# Side-chain changes in a minibinder against Coxiella burnetii RuvC

Target, the crossover junction endodeoxyribonuclease RuvC: MDNPRRIIIGIDPGSRITGYGIIWSQGSKQGCIAFGQIKTDNDSLNFRLHQIERELRDLILIHRPHEAAIEQVFTFHNHQSALKLGQARGAALVATAACALSVAEYSARQIKQAVVGYGAATKAQVQHMVHLLLQLEKAPPADAADALAIALCHATSSRLSEKLMQAKGTLT

Starting binder, 63 residues: MEAEELQRRLQRLMFVDGPDITPDEFYRRALAFYRKWTGGNERAARRMANNLLALYRRRVLGQ

Modelled complex:
């Protein structure tokens, strides 16, 4: 009886391009609701971050996801890239909080493992598998495909967590 | 094998060869392509081939 349809938003932050992917998930079934890119063009960082936050908030209000997922931040060798990613990521997190939406985090290895079946998968293999799993008519842009992959990873991980909690409840 | 070449081969398999072969033969050919692309990772190759087979059944066989 507990097989409700869940709407999940995956977010792939970037200062100039932020990818988003929105899916539904119900049991082992899933499908794509929407995907896209937030392309910022302003020279001023504060206006770019504002745009990211505002547009993600609008998407959340339109699609009413129950859950959000984002990729974990790892230490980068390029400090400027890490800083810009962190700033864009912060804007995205503020948007989810503004809509009272909790966020799950996944490593790149977790995402690759969940979507392709092994943690050392290439980005091309992840994007191809996203295309197949969601039966997309045309290939999404790379950032949107990555965001969809994050959402798919969450759908798989939350199903496993539910099954483990059911098994634990049986034992206790 | 590059993703562009894989895409061309898969489209040929789907829409040129696909109408004239069985789903089992389609799967075997798809798996061979994916085995090369994944460097022999059998789990990933089978996952890709199974999902491509589902697409083939819907779009080529009308199932």

The site on RuvC was mostly helical, comprising Ala114 to Val116, Ala124, Gln125, His128, Met129, Leu132 and Leu133, with loops supplying Gly117, Tyr118 and Gln135 to Glu137. The binder faced it with helices 2 and 3 and the loop between them. Every residue numbered above 100 here belongs to the target, and the rest belong to the binder.

All structures and binding outcomes below were computed, and none came from an assay. Each trial mutated the parent sequence, meaning the best design up to that point, and was compared with it.

## Trial 1: p.Thr38Val

The p.Thr38Val change was predicted to be about neutral for binding. Thr38, in helix 2, only grazed target Tyr118 and Gln125, and valine did the same. Valine has a similar branched shape without the hydroxyl, so that group seemed dispensable. The parent sequence kept threonine.

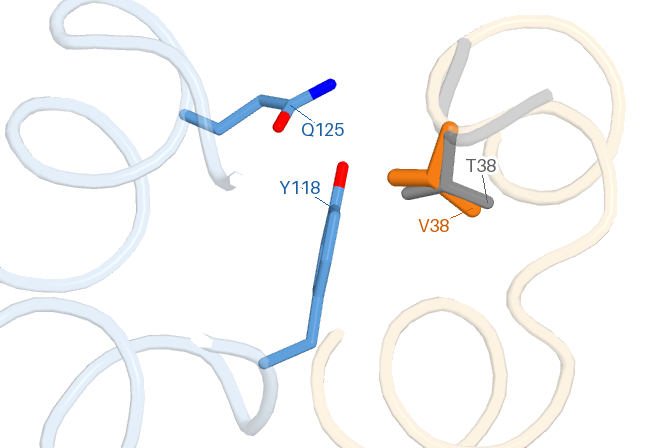
Binder p.Thr38Val beside Tyr118 and Gln125, with the old side chain gray, the new one orange and target residues blue. Only one of the repeated predictions is pictured each time, with dashes for its possible hydrogen bonds; the description keeps to bonds found in a majority of the models.

## Trial 2: p.Thr38Ser

If p.Thr38Ser were made, the prediction indicated, binding would be severely compromised. The variant had no reliable placement on RuvC and was dropped. Serine keeps the hydroxyl but lacks the methyl, so, taken with valine, it suggested that branched bulk mattered here.

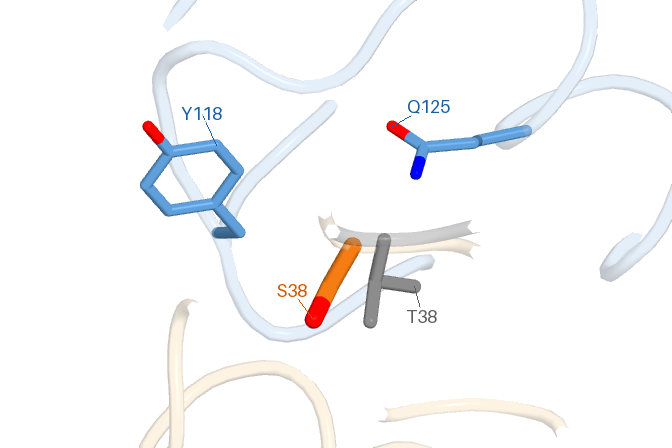
Binder p.Thr38Ser with target Tyr118 and Gln125.

## Trial 3: p.Trp37Arg

Basically, p.Trp37Arg pushed predicted binding steeply downward. Trp37, in helix 2, had rested against target Ala124, Gln125 and His128, with a backbone hydrogen bond to Gln125. Arginine gave no dependable complex, probably because a flexible, charged chain could not replace the broad indole ring.

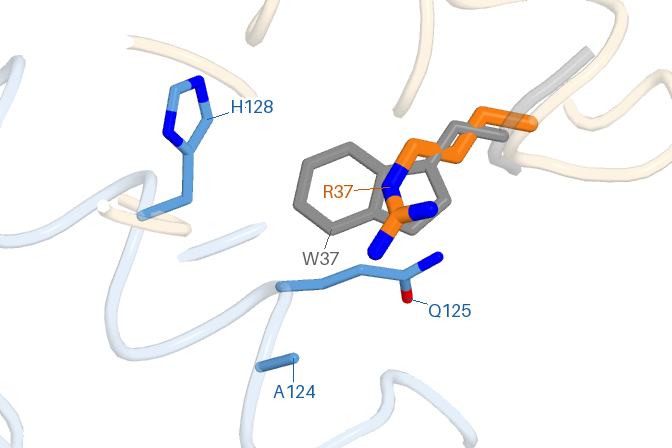
Binder p.Trp37Arg laid onto the earlier pose, with target Ala124, Gln125 and His128.

## Trial 4: p.Trp37Lys

When p.Trp37Lys went into the binder, predicted affinity fell sharply. Lysine also left the binding arrangement uncertain. It offers no flat face to lay over target Gln125 and His128, which supported the same interpretation, and tryptophan stayed.

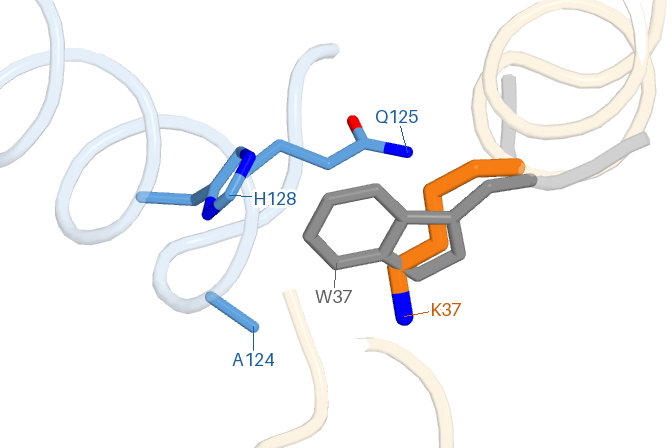
Binder p.Trp37Lys overlaid on the earlier pose, with target Ala124, Gln125 and His128.

## Trial 5: p.Met48Leu

Relative to the parent sequence, p.Met48Leu made a far poorer predicted binder. Met48, in helix 3, had leaned on target Gln125, and the leucine variant could not be placed with confidence. Both residues are hydrophobic, so leucine's branching may have been the obstacle.

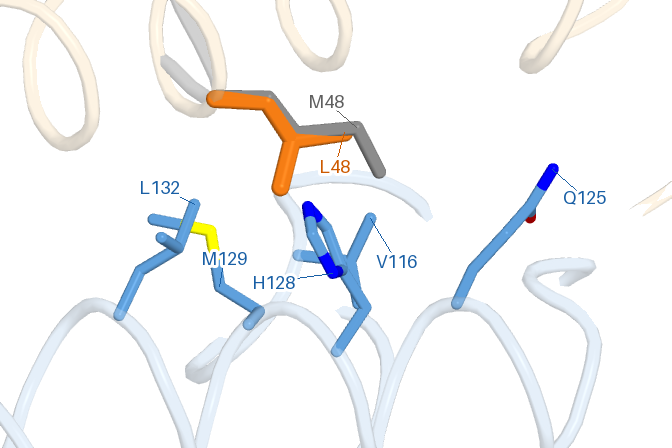
Binder p.Met48Leu laid onto the earlier pose, with target Val116, Gln125, His128, Met129 and Leu132.

## Trial 6: p.Trp37Thr/p.Ala44Phe

The p.Trp37Thr/p.Ala44Phe variant lost a great deal of predicted affinity and had no trustworthy bound structure. It removed the indole from helix 2 while greatly enlarging Ala44, the helix 3 residue against target Tyr118. This trial alone could not separate the effects, and neither mutation was kept.

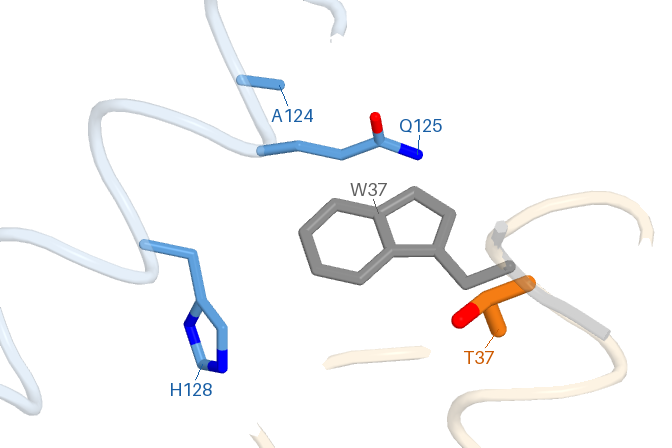
Binder p.Trp37Thr overlaid on the earlier pose, with target Ala124, Gln125 and His128.

## Trial 7: p.Arg43Leu

The p.Arg43Leu change hurt modelled binding badly, leaving the binder without a convincing position. Arg43, in helix 3, had only brushed target Gln113 and Gly117, so its contacts did not explain a loss this large.

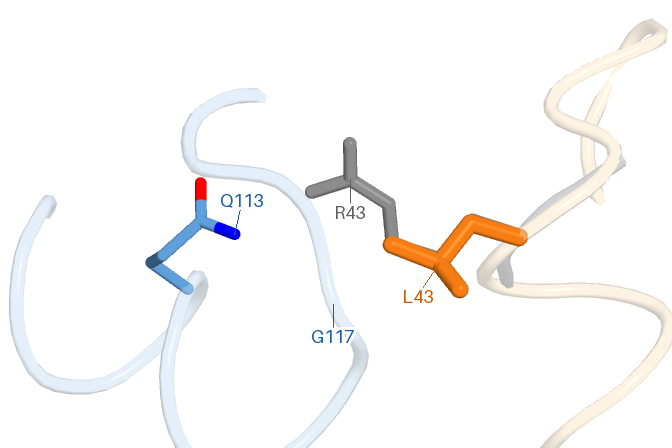
Binder p.Arg43Leu laid onto the earlier pose, with target Gln113 and Gly117.

## Trial 8: p.Met48Phe

If p.Met48Phe were made, binding would be expected to suffer. The ring reached target Val116, His128 and Met129 as well as methionine's partner Gln125, but touching more surface brought no benefit. Together with leucine, it suggested that this position suited a flexible, unbranched chain, and Met48 remained.

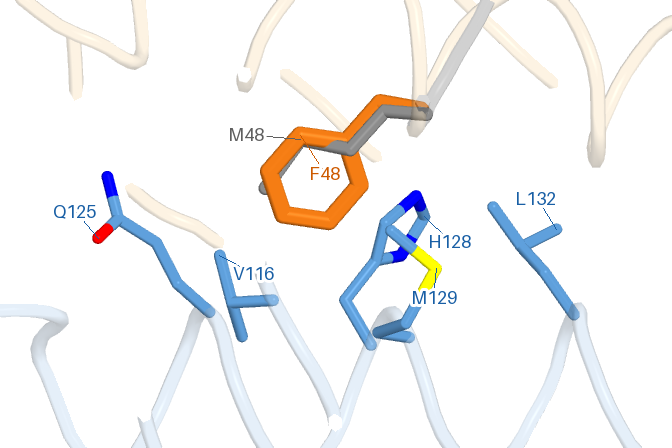
Binder p.Met48Phe among target Val116, Gln125, His128, Met129 and Leu132.

## Trial 9: p.Tyr34Leu

Basically, p.Tyr34Leu drove computed binding far downward. Tyr34, in helix 2, had both pressed against target His128 and hydrogen-bonded to it, whereas the variant yielded no reliable complex. Leucine lacks both ring and hydroxyl, and either loss could have mattered.

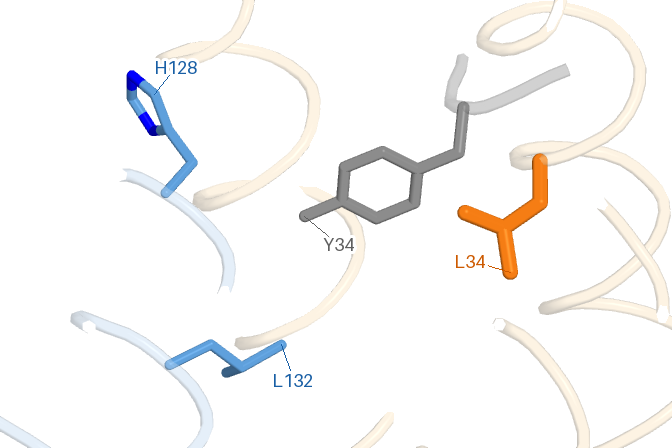
Binder p.Tyr34Leu with target His128 and Leu132.

## Trial 10: p.Asn41His

When p.Asn41His was introduced, predicted affinity rose, and the variant became the parent sequence. This loop position lay against target Tyr118 before and after, but an imidazole plausibly suited the aromatic ring better than an amide did. Binder Leu6 also gained contact with target His128, and Ala44 with Val116, so a small shift in fit may have contributed.

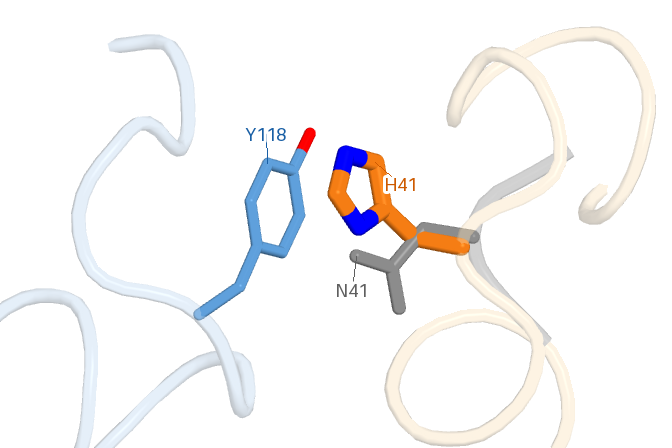
Binder p.Asn41His beside target Tyr118.

## Trial 11: p.Trp37Thr

Relative to the new parent sequence, p.Trp37Thr gave a much weaker predicted binder, with no dependable placement. Made without p.Ala44Phe, it showed that this mutation was damaging by itself. Threonine was presumably too small to cover target Ala124, Gln125 and His128 as the ring had.

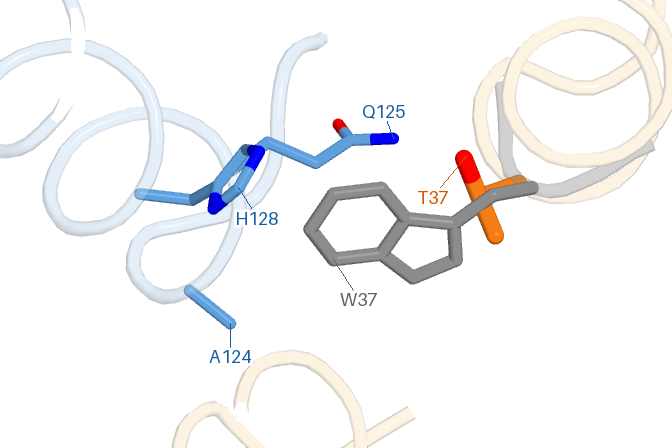
Binder p.Trp37Thr with target Ala124, Gln125 and His128.

## Trial 12: p.Arg47Lys

The p.Arg47Lys variant roughly kept its predicted affinity. In the parent sequence, Arg47 of helix 3 hydrogen-bonded to the backbone of target Val115 and lay along Met129. Lysine preserved both and added a bond to the Ala114 backbone. Either long, basic donor apparently served, and arginine was retained.

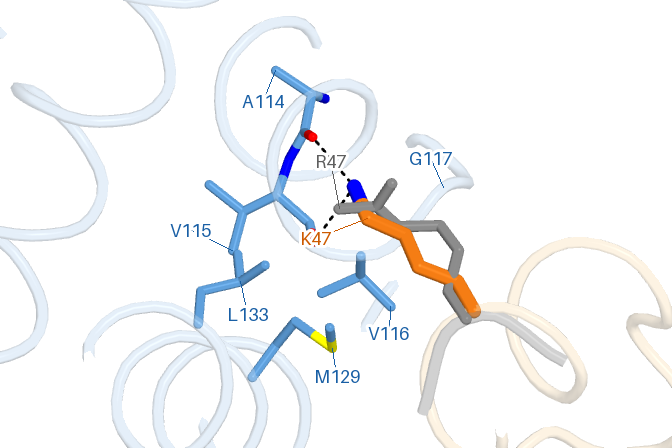
Binder p.Arg47Lys with target Ala114 to Gly117, Met129 and Leu133.

## Trial 13: p.Arg43Lys

The p.Arg43Lys change was about neutral for computed binding and was not adopted. Lysine lost the faint contact with target Gln113 and Gly117, and binder Arg58 stopped packing against Gln135. Since lysine was tolerated where leucine had not been, charge or polarity may have mattered more than direct contact.

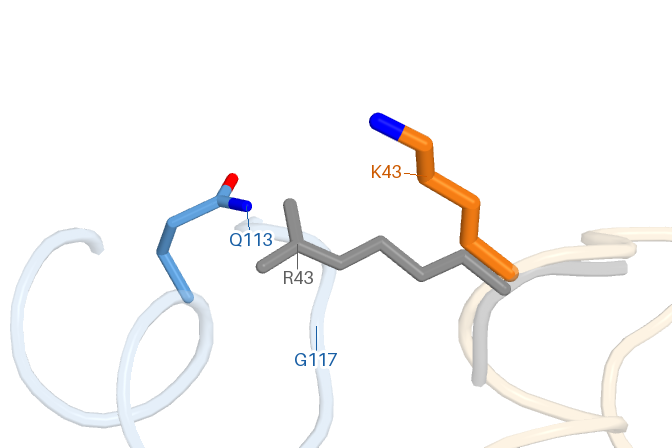
Binder p.Arg43Lys with target Gln113 and Gly117.

## Trial 14: p.Asn51Leu

If p.Asn51Leu were made, the modelling indicated, binding would improve, and the mutation was carried forward. Asn51, in helix 3, had contacted only target Leu132 in the parent sequence, while leucine spanned Met129, Leu132 and Leu133. A nonpolar chain probably covered this hydrophobic patch without the cost of burying an amide. The gain came although binder Arg58 lost its packing against Gln135.

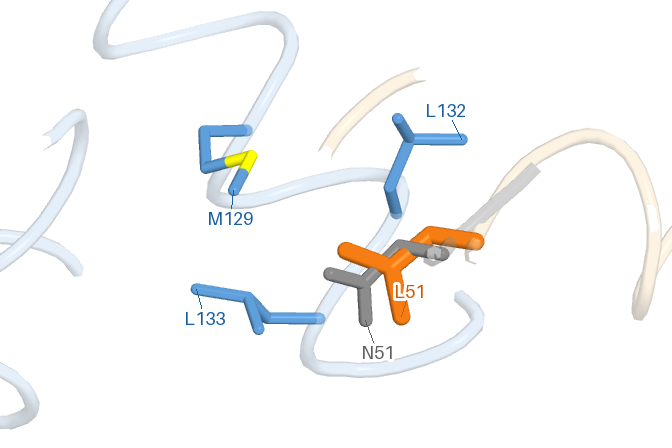
Binder p.Asn51Leu with target Met129, Leu132 and Leu133.

## Trial 15: p.Met1Arg

Basically, p.Met1Arg moved predicted binding nowhere in particular. Neither residue at the binder's N-terminus made lasting contact with RuvC, which probably explained the indifference. Methionine stayed.

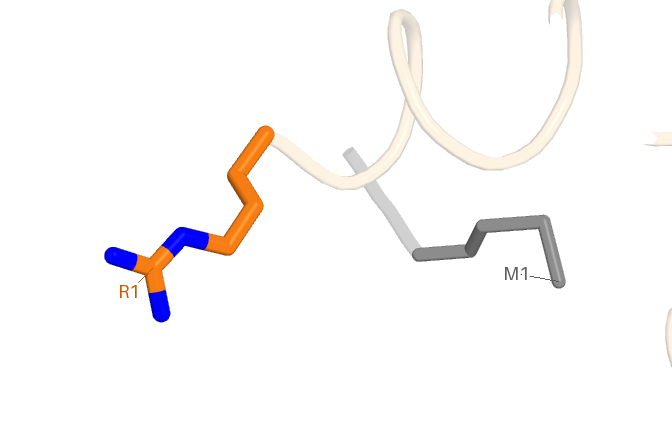
Binder p.Met1Arg, with the old binder laid onto the new pose and no target residue near enough to draw.

## Trial 16: p.Lys36Glu/p.Leu52Ile

When p.Lys36Glu/p.Leu52Ile went in, predicted affinity rose, and both mutations joined the parent sequence. Position 36, in helix 2, had no persistent target contact with either charge. Position 52, in helix 3, just skimmed target Leu132 before and after, and binder Arg58 lost its hydrogen bond to Gln135. The contacts did not account for the gain, and neither mutation could be credited alone.

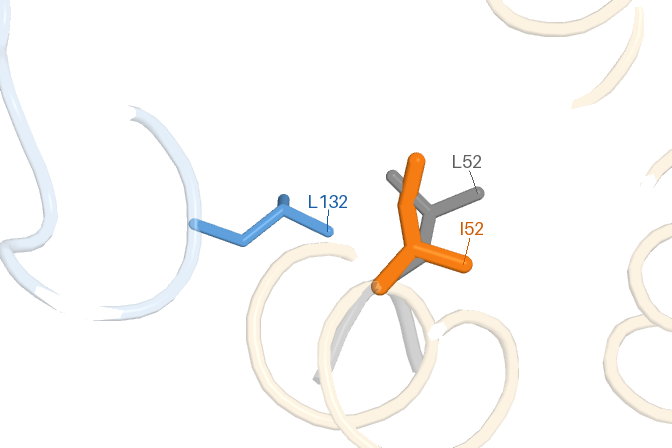
Binder p.Leu52Ile near target Leu132.

## Trial 17: p.Thr38Ser/p.Leu51Tyr

Relative to the parent sequence, p.Thr38Ser/p.Leu51Tyr made a far poorer predicted binder. Ser38 still grazed target Tyr118 and Gln125, and Tyr51 met the same hydrophobic patch as leucine, but binder Met48 lost its packing against Gln125 and Met129. The bulkier tyrosine may have disturbed it. However, p.Thr38Ser had been very costly alone, so tyrosine's share remained unknown.

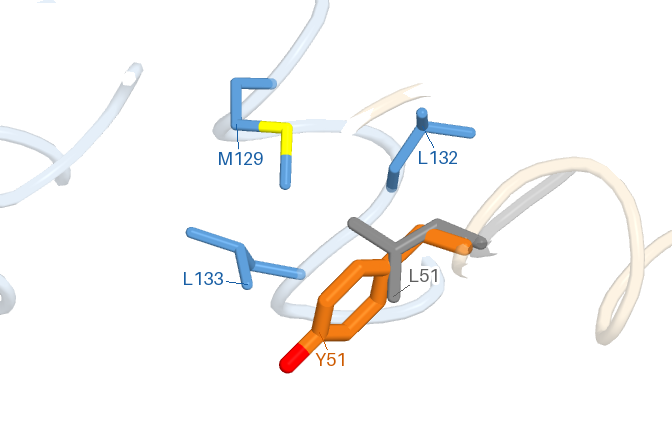
Binder p.Leu51Tyr with target Met129, Leu132 and Leu133.

## Trial 18: p.Trp37Phe/p.Met48Phe

The p.Trp37Phe/p.Met48Phe variant lost predicted affinity and was set aside. Phe37 kept tryptophan's partners and the backbone hydrogen bond. Phe48 added target Val116, His128 and Leu132 to Gln125 and Met129, and binder Leu6 gained contact with His128. Because p.Met48Phe had been unfavorable alone, it could have explained the decline. Phenylalanine was the only replacement at 37 that preserved a defined complex, hinting that an aromatic face mattered.

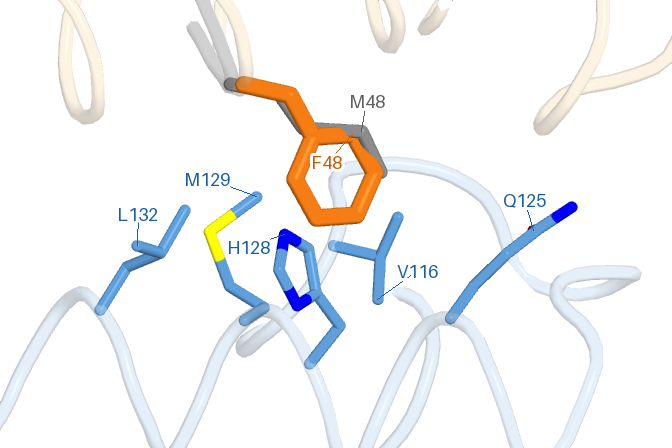
Binder p.Met48Phe with target Val116, Gln125, His128, Met129 and Leu132.

## Trial 19: p.Leu10Phe/p.Ile52Thr

The p.Leu10Phe/p.Ile52Thr change hurt predicted binding and was not kept. Leu10, in helix 1, had scarcely reached target His128, whereas phenylalanine settled against His128 and Leu132. Thr52 remained marginal to Leu132, while binder Arg58 gained a hydrogen bond to Gln135 and Arg59 to the Leu136 backbone. These additions did not explain the loss, though either mutation might have upset packing between the binder's own helices.

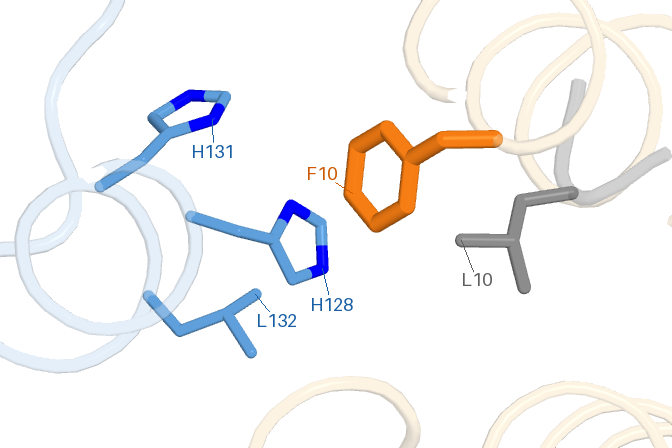
Binder p.Leu10Phe with target His128, His131 and Leu132.

## The best design and what RuvC wants

Best sequence: MEAEELQRRLQRLMFVDGPDITPDEFYRRALAFYREWTGGHERAARRMANLILALYRRRVLGQ

This design carried p.Lys36Glu/p.Asn41His/p.Asn51Leu/p.Leu52Ile. It was predicted to bind far better than the start, with a confidently modelled interface.

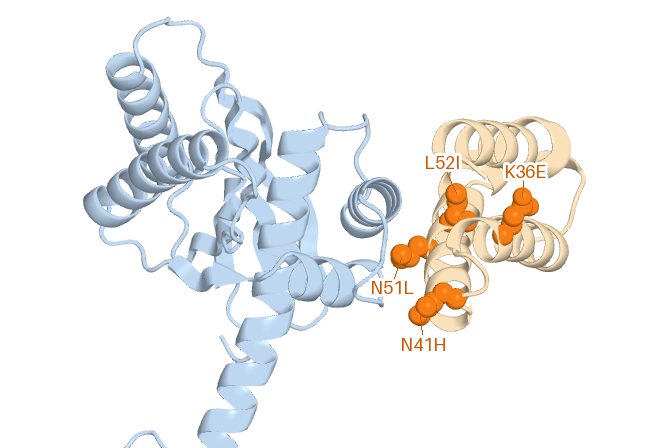
The final complex, with the target pale blue, the binder pale orange and side chains that differ from the start as orange spheres.

The predictions favored aromatic residues on binder helix 2 and the following loop: Tyr34 against target His128, Trp37 across Ala124, Gln125 and His128, and His41 on Tyr118. On helix 3 they favored flexible Met48 against Gln125 and Met129, and aliphatic Leu51 over Met129, Leu132 and Leu133. Either arginine or lysine at 47 could hydrogen-bond to the Val115 backbone. Ala44 also rested on Tyr118, though it was never varied alone.

Around that core, the predictions favored a small branched residue at 38, a basic one at 43, and Glu36 with Ile52 as a pair. They argued against arginine, lysine or threonine at 37, leucine at 34 or 43, serine at 38, and leucine or phenylalanine at 48. Extra contact alone was a poor guide, since variants with phenylalanine at 10 or 48 touched more of RuvC and were still predicted to bind less well.